Reading a nanobody interface on a siderophore-interacting protein from Agromyces

The target is a siderophore-interacting protein from the bacterium Agromyces, or perhaps one domain of it. Siderophores are small molecules that microbes use to capture iron. The target chain used here is: MRYHAVHEFRVAAEHGDVGRLEAALDPEVAVVVESREPGRSRARVVKGVRDAITVLVHGMAARAGRRIVERSVNGQAGLLVTQDGEATALVNVDFTGSRVSVVWIRVRPDLLRHWNRV

The binder is a nanobody, a single antibody domain that meets its target largely through three loops, CDR1, CDR2 and CDR3. Its residues are numbered sequentially along the chain, not by an antibody scheme. The starting sequence is: QVQLVESGGGSVQAGGSLRLSCAASGSIGNIYIMGWYRQAPGKQRELVAAITSGDYKKYADFVKGRFTISRDNAKNTVYLQMNSLKPEDTAVYYCKAFVDQDADYIGTYDYWGQGTQVTVSS

Predicted structure:
């Protein structure tokens, strides 16, 4: 239900806009990166605004062939990262107060290593 | 195709405890995150705590060690143990499940319970 806030987050991440990301993220934000494989995932958890921005810009900032699509699925705003038209990651955010307190990222299994490089 | 049923809400005095339960049924194999959210009158629904299938736990700052999320996989149930309750914790508490879809529905499907009232009086 926080469509505007999710949109602002997507724009900031897609543009690699550090200042706007700092404004959108809770000081104790966590970014949780998991494989989309069924069953148990091996999550990487990145805590804090500075390290979160590094991961988010690395994985979401625009570059050749990468796009971020906003999708409304089951009444919830979600983000789809695509590369050359193929889905590579699902991104959702949750809020505490007015700020993003966690970013949930589910990546295609073959791309997990690239997301974990920062 | 996921149904969530919350229980355990009620009224307590400040400093008291409650344990919330959320039982999941239906197509539960695709659930990868379950969590508790709350909505106080005049406020937006906000994250309280969530747990991933890999047992990573995220708590909101206002929890400050007072609440514990846990999961019983055999019962497909997630719990929120709420201790040292404050009047500020008064809200409707909702269970949510994040469901991963197949490639044709790239995005999360979020399923919500109906909510359970928690009232903390001074």
């Amino acid at each position: 239900m926080r469509y505007h806030a999710v949109h602002e987050f997507r724009v900031a991440a897609e543009h690699g806009d550090v200042g706007r990301l700092e404004a959108a993220l809770d000081p104790e934000v966590a970014v949780v990166v998991e494989s989309r494989e069924p069953g148990r995932s091996r999550a990487r958890v990145v805590k804090g605004v500075r390290d979160a921005i590094t991961v988010l810009v690395h994985g979401m900032a625009a570059r050749a062939g990468r796009r971020i699509v906003e999708r409304s699925v089951n009444g919830q705003a979600g983000l789809l990262v695509t590369q050359d038209g193929e889905a590579t990651a699902l991104v959702n955010v949750d809020f505490t107060g007015s700020r993003v307190s966690v970013v949930w990222i589910r990546v295609r299994p073959d791309l997990l290593r690239h997301w974990n490089r920062v | 195709q996921v149904q969530l049923v919350e229980s355990g809400g009620g009224s307590v005095q400040a400093g008291g405890s409650l344990r919330l339960s959320c039982a999941a049924s239906g197509s539960i194999g695709n659930i990868y995150i379950m969590g508790w959210y709350r909505q106080a009158p005049g406020k937006q629904r906000e994250l309280v705590a969530a747990i991933t299938s890999g047992d990573y736990k995220k708590y909101a700052d206002f929890v400050k060690g007072r609440f514990t999320i846990s999961r019983d996989n055999a019962k497909n149930t997630v719990y929120l143990q709420m201790n040292s309750l404050k009047p500020e914790d008064t809200a409707v508490y909702y269970c949510k499940a994040f469901v991963d879809q197949d490639a044709d529905y790239i995005g999360t499907y979020d399923y919500w319970g109906q909510g359970t009232q928690v009232t903390v009086s001074s």

The site lies mostly on target strands and mixes two kinds of surface. Val32, Val45 and Trp104 offer greasy or aromatic contact, while Glu28, Arg36, Asp94 and Arg106 carry charge. In the starting model, binder Tyr56 in CDR2 lies against Val32 and Val45, binder Asp100 in CDR3 forms salt bridges with Arg36 and Arg106, and binder Lys96 pairs with Asp94. Framework residues, including Arg45 and Leu47, add contacts along one edge.

All the structures are computed, and the effect of each replacement is inferred from a structure prediction model's view of the interface, not measured. Each variant is compared with the baseline, the best design so far.

Y105W, in CDR3, leaves the nanobody a stronger binder, by prediction. Tyr105 has no steady contact with the target. Trp105 lies against Arg36, Leu80, Ala87, Thr88, Ala89, Leu90 and Arg108, and binder Thr52 gains a hydrogen bond to Glu34. The likely reason is that the large aromatic ring covers surface the tyrosine leaves unused. Trp105 enters the baseline.

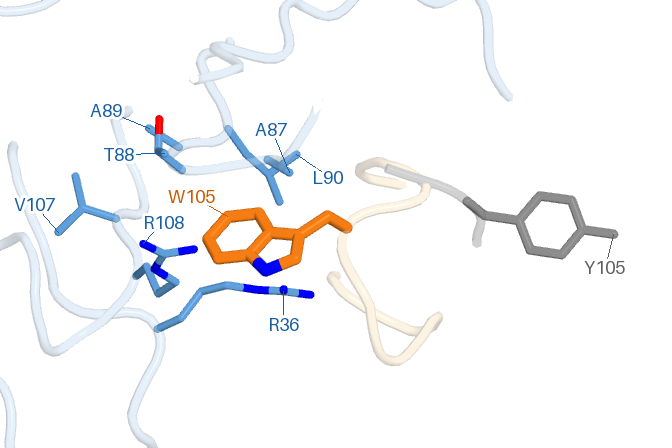
Close-up of Y105W, the old binder laid onto the new pose, with the old side chain gray, the new one orange, and target residues Arg36, Ala87, Thr88, Ala89, Leu90, Val107 and Arg108 blue. Dashes in these pictures mark polar contacts in a single prediction; the text follows the consensus of the predictions, so the two can differ.

In the event of Y109E, also in CDR3, affinity for the target will probably decrease sharply. Tyr109 rests against target Val73; Glu109 loses that contact and only grazes Asn74. A charged side chain is probably a poor partner for a greasy valine. The baseline keeps Tyr109.

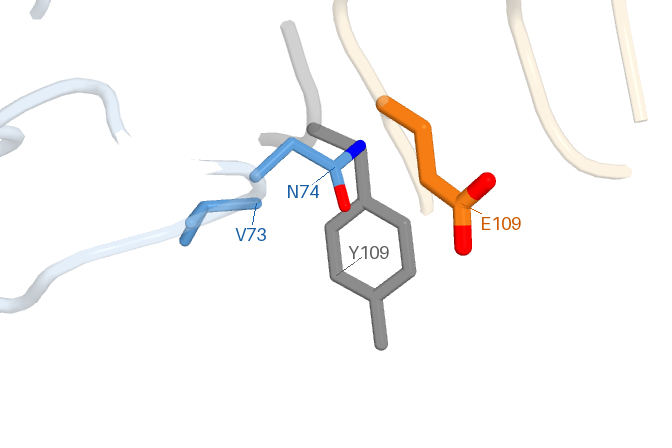
Close-up of Y109E, with target residues Val73 and Asn74.

Introducing Y56N, in CDR2, is predicted to lower binding to the target greatly. Tyr56 packs against Val32, Val45 and Trp104. Asn56 gives up all three and makes a hydrogen bond to Glu34 instead. That polar contact apparently does not repay the loss of aromatic surface. Tyr56 stays in the baseline.

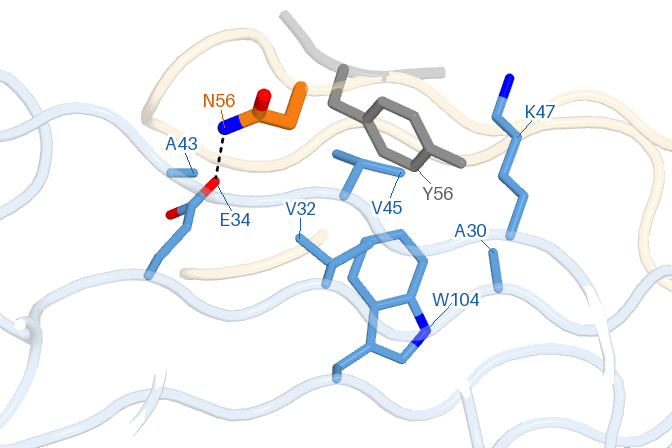
Close-up of Y56N, with target residues Ala30, Val32, Glu34, Ala43, Val45, Lys47 and Trp104.

Binding to the target under Y32V, in CDR1, together with Y111I, in CDR3, is badly impaired in the prediction. Yet the local contacts hardly change: residue 32 still lies on Arg106, and residue 111 still only brushes Asn74. The losses are in the framework, where Gln44 leaves Arg2, Glu46 loses its hydrogen bond to the backbone of Gly97, and Leu47 loses its backbone pairing with Phe95. The contacts do not explain why, nor which replacement is responsible. Neither is kept.

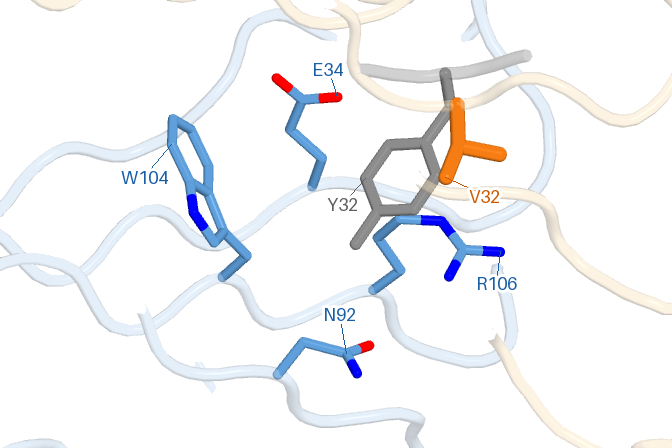
Close-up of Y32V, with target residues Glu34, Asn92, Trp104 and Arg106.

When Y32M, in CDR1, and F98P, in CDR3, are introduced into the baseline, predicted binding to the target declines steeply. Before the change, Tyr32 lies on Arg106 and Phe98 on Asn92 and Trp104. Afterward the model cannot place the binder reliably, so no new contacts can be read. Both replacements remove an aromatic ring, which may contribute, but their effects cannot be separated. The baseline is unchanged.

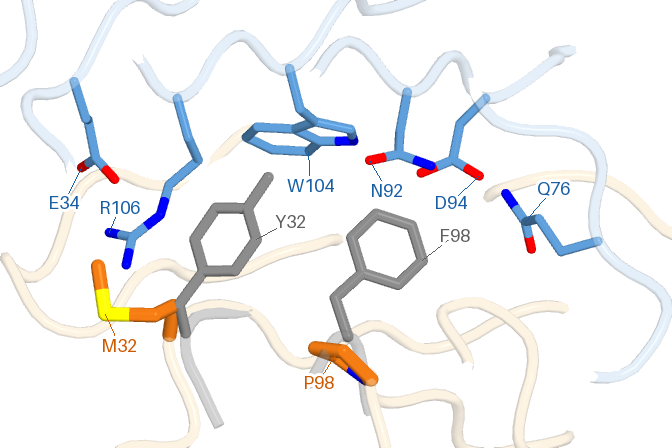
Close-up of Y32M and F98P, the variant laid onto the earlier design's pose, with target residues Glu34, Gln76, Asn92, Asp94, Trp104 and Arg106.

A50I, in CDR2, leaves the nanobody a much weaker binder, by prediction. Ala50 sits against Trp104. Ile50 keeps that contact and adds Val102, but the whole binder shifts: Arg45 loses its backbone hydrogen bond to Arg2, and Glu46 loses its bond to the backbone of Gly97. The extra bulk probably does not fit here without disturbing contacts elsewhere. Ala50 is retained.

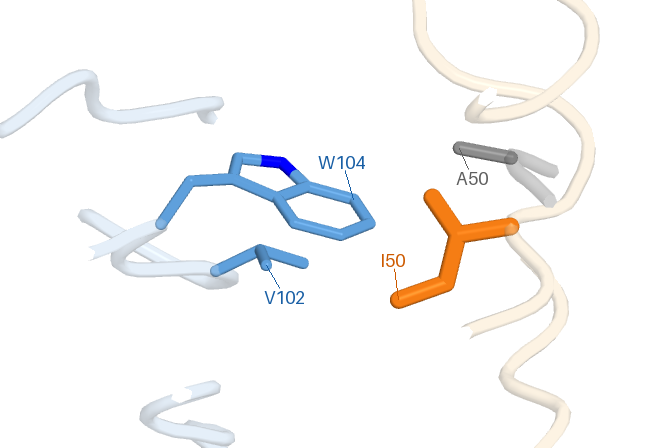
Close-up of A50I, with target residues Val102 and Trp104.

In the event of G29V, in CDR1, together with Y56W, in CDR2, affinity for the target will probably increase. Val29 just grazes Arg36, where Gly29 has no steady contact. Trp56 keeps Val32, Val45 and Trp104 and adds Ala30. Elsewhere, Asp104 gains a backbone hydrogen bond to Arg36, while Thr52 loses its bond to Glu34. The broader ring at 56 may help, but this variant alone cannot assign the credit. Both replacements enter the baseline.

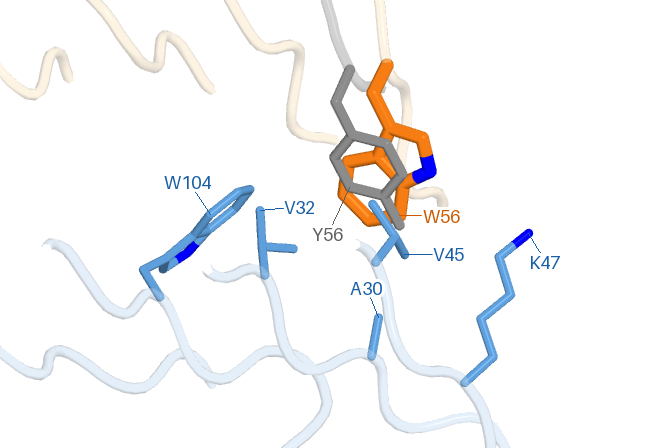
Close-up of Y56W, with target residues Ala30, Val32, Val45, Lys47 and Trp104.

Introducing W56Y, which restores the earlier tyrosine, together with T108Q, in CDR3, is predicted to leave binding to the target intact. Tyr56 still covers Val32 and Val45 but no longer packs on Ala30 or Trp104. Thr108 gives up a hydrogen bond to Arg106, and Gln108 touches Leu90, Asn92 and Arg106 only lightly. Either aromatic may serve at 56, though the paired change prevents a clean comparison. The baseline keeps Trp56 and Thr108.

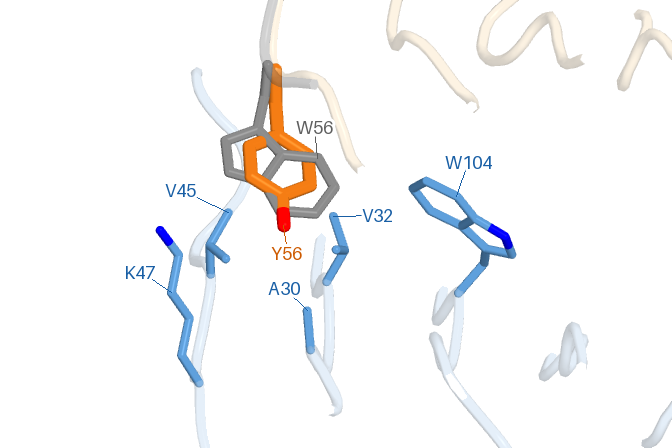
Close-up of W56Y, with target residues Ala30, Val32, Val45, Lys47 and Trp104.

Binding to the target under D104K, in CDR3, is preserved in the prediction, despite the reversal of charge. Residue 104 reaches Arg36 through a hydrogen bond from its own backbone, and that bond survives. This probably explains why the side chain matters little. Binder Asp110 does lose its packing on Gln76, without visible cost. Asp104 remains.

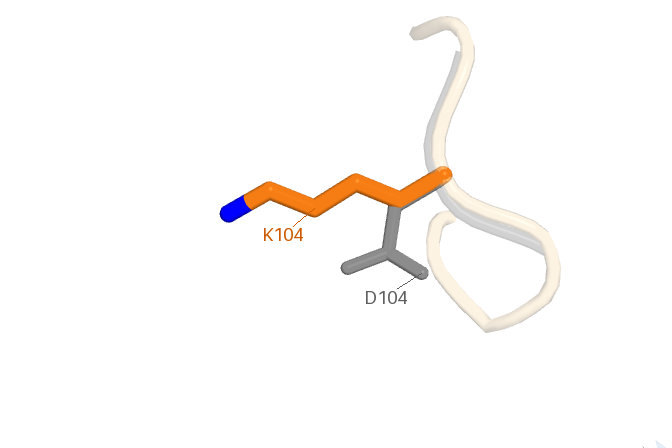
Close-up of D104K, where no target residue is close enough to be drawn.

When A103W, in CDR3, is introduced into the baseline, predicted binding to the target holds steady. Ala103 makes only glancing contact with Arg36, and so does Trp103. The larger ring apparently finds little extra surface to cover. The baseline keeps Ala103.

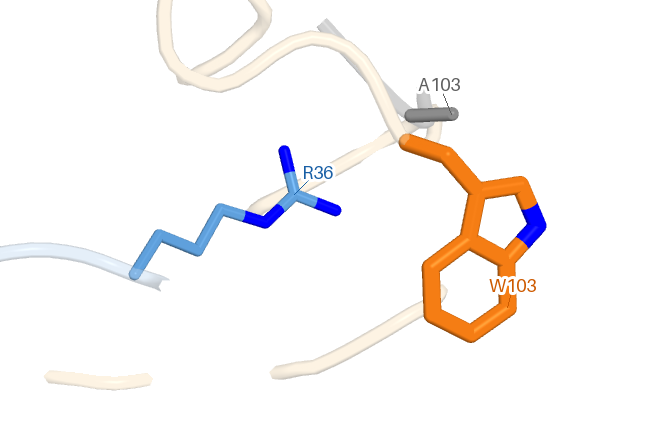
Close-up of A103W, with target residue Arg36.

D110W, in CDR3, leaves the nanobody a stronger binder, by prediction. Asp110 packs on Gln76 and makes a backbone hydrogen bond to Asn74. Trp110 retains both contacts, then adds packing on Asn92 and Trp104 and a hydrogen bond to Asn92. Thr108 loses its bond to Arg106, while Phe98 now packs on that arginine. The added aromatic surface is the likely benefit. Trp110 joins the baseline.

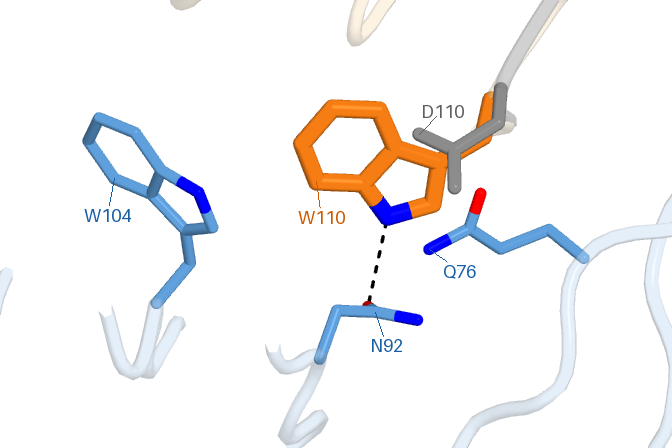
Close-up of D110W, with target residues Gln76, Asn92 and Trp104.

In the event of G107S, in CDR3, affinity for the target will probably stay put. Gly107 merely skims Arg36, and Ser107 has no steady contact at all. Thr108 regains its hydrogen bond to Arg106. With so little contact at 107 either way, a small polar side chain has little to alter. Gly107 stays.

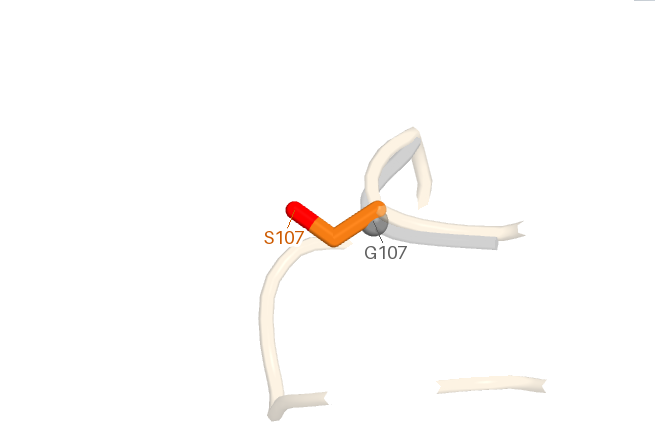
Close-up of G107S, where no target residue is close enough to be drawn.

Introducing A50Y, in CDR2, is predicted to lower binding to the target greatly. Ala50 rests on Trp104, but with Tyr50 the model finds no dependable placement, so its contacts cannot be interpreted. As with isoleucine at this position, excess size is the probable problem. The baseline retains Ala50.

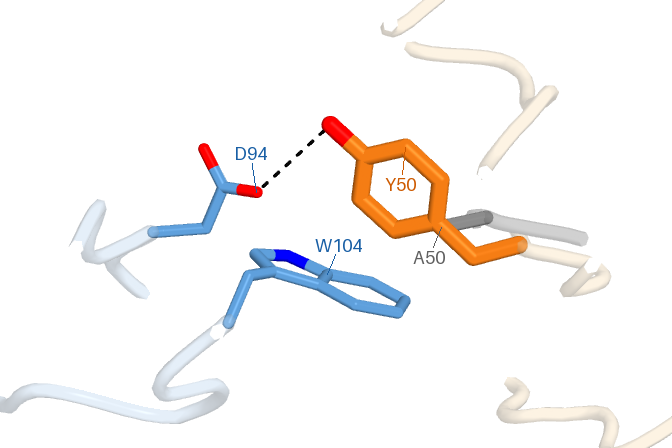
Close-up of A50Y, with target residues Asp94 and Trp104.

Binding to the target under W56N, in CDR2, is severely impaired in the prediction. Trp56 spans Ala30, Val32, Val45 and Trp104; Asn56 packs on Val45 alone. Ile106 also leaves Leu90, and Trp110 loses its hydrogen bond to Asn92. New polar contacts from Gln44 to Arg2 and from Thr108 to Arg106 do not rescue the variant. A small polar side chain probably covers too little of this greasy patch. Trp56 stays.

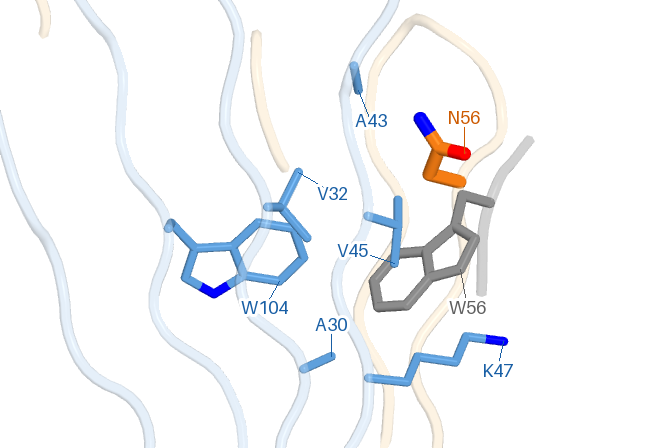
Close-up of W56N, with target residues Ala30, Val32, Ala43, Val45, Lys47 and Trp104.

When D100W, in CDR3, is introduced into the baseline, predicted binding to the target declines. Asp100 packs on Arg36 and forms salt bridges with Arg36 and Arg106. Trp100 keeps the packing but, being uncharged, cannot form the salt bridges. Tyr32 gains contact with both arginines, which seems not to compensate. Asp100 is kept.

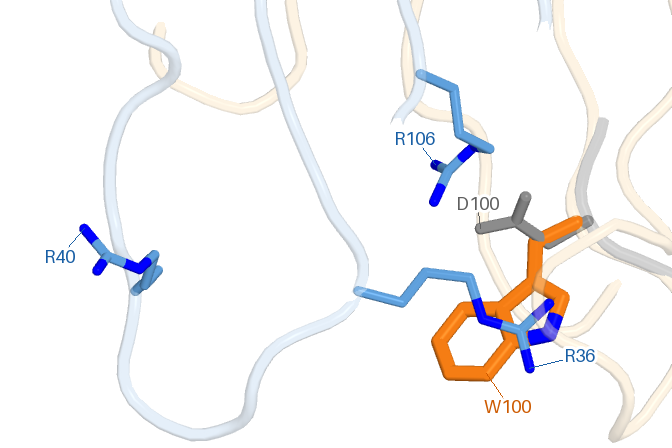
Close-up of D100W, with target residues Arg36, Arg40 and Arg106.

F98W, in CDR3, leaves the nanobody an equally good binder, by prediction. Phe98 packs on Arg106; Trp98 does the same and adds Trp104. Both side chains are aromatic, which may be what counts here, since the additional contact brings no visible gain. The baseline keeps Phe98.

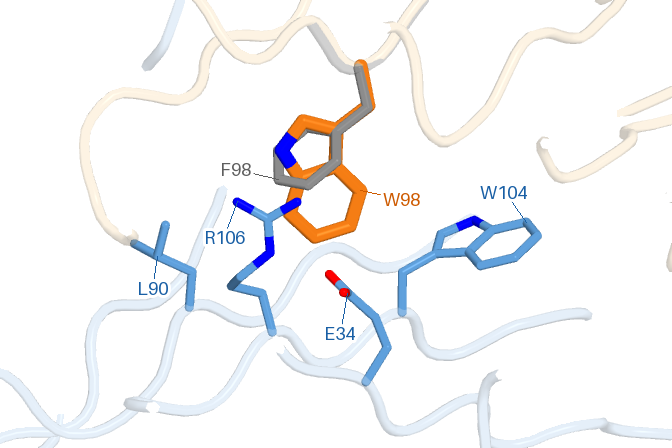
Close-up of F98W, with target residues Glu34, Leu90, Trp104 and Arg106.

In the event of K58R, in CDR2, together with D102E, in CDR3, affinity for the target will probably stay put. Lys58 packs on Val102 and bonds to the backbone of Glu28. Arg58 keeps both contacts and adds hydrogen bonds to Ser101. Residue 102 retains its backbone hydrogen bond to Arg36, while Trp105 loses one to Arg106. Each replacement preserves charge, a plausible reason for the small effect. Neither is carried forward.

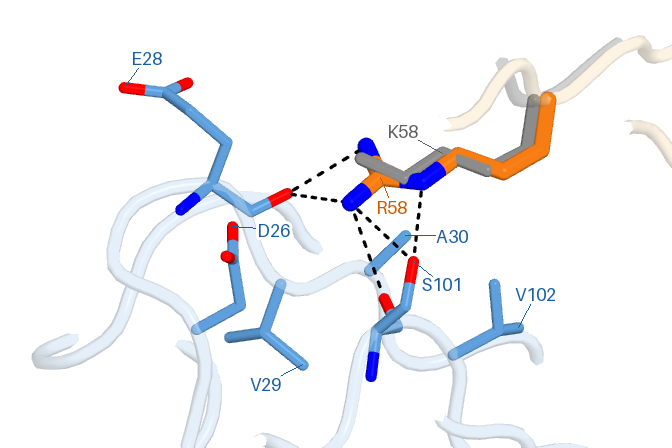
Close-up of K58R, with target residues Asp26, Glu28, Val29, Ala30, Ser101 and Val102.

Introducing A103W again, now beside Trp110, is predicted to leave binding to the target intact. As before, alanine and tryptophan both make only slight contact with Arg36. The new neighborhood does not appear to make this position more useful, and Ala103 remains.

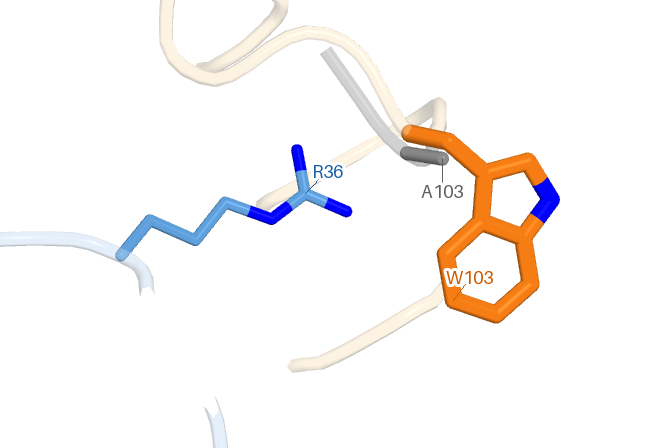
Close-up of A103W in the later baseline, with target residue Arg36.

The best design overall is therefore the D110W variant, which carries G29V, Y56W, Y105W and D110W. Its predicted binding is far better than that of the starting design. Its sequence is: QVQLVESGGGSVQAGGSLRLSCAASGSIVNIYIMGWYRQAPGKQRELVAAITSGDWKKYADFVKGRFTISRDNAKNTVYLQMNSLKPEDTAVYYCKAFVDQDADWIGTYWYWGQGTQVTVSS

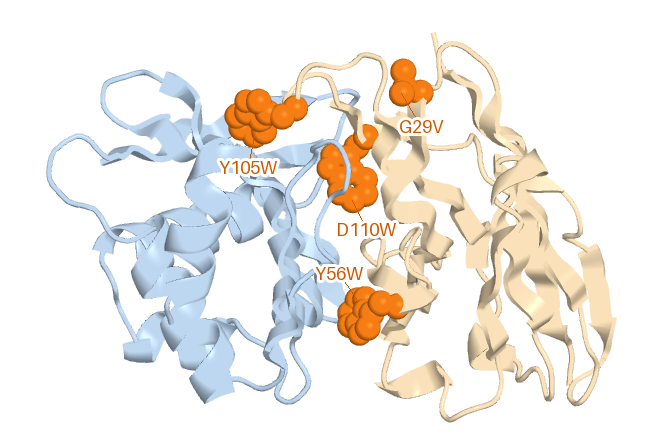
The whole final complex, with the target pale blue, the binder pale orange, and the side chains that differ from the start shown as orange spheres.

What does this target want from a binder? The predictions favor broad aromatic side chains over its greasy and mixed patches. Trp105 covers Ala87, Thr88 and Ala89, and Trp110 reaches Gln76, Asn92 and Trp104. Position 56 needs an aromatic residue against Val32 and Val45; asparagine fails there in two different baselines, while the choice between tyrosine and tryptophan is unsettled. At 109, tyrosine suits Val73 far better than glutamate does.

Size and charge set the limits. Position 50, facing Trp104, favors small alanine over isoleucine or tyrosine. Position 100 favors an acid that can pair with Arg36 and Arg106. Position 58 appears to accept either lysine or arginine, although arginine was tried only alongside D102E. At 98, phenylalanine and tryptophan do equally well; proline is doubtful, since it came with Y32M.

Positions 103, 104 and 107 tolerate the changes tried, so they offer little leverage. The separate roles of 29, 32, 108 and 111 remain open, because each was changed only with a partner. For this site, the predictions favor keeping the aromatic contacts and the acid at 100, and avoiding bulk at 50, small polar residues at 56 and negative charge at 109.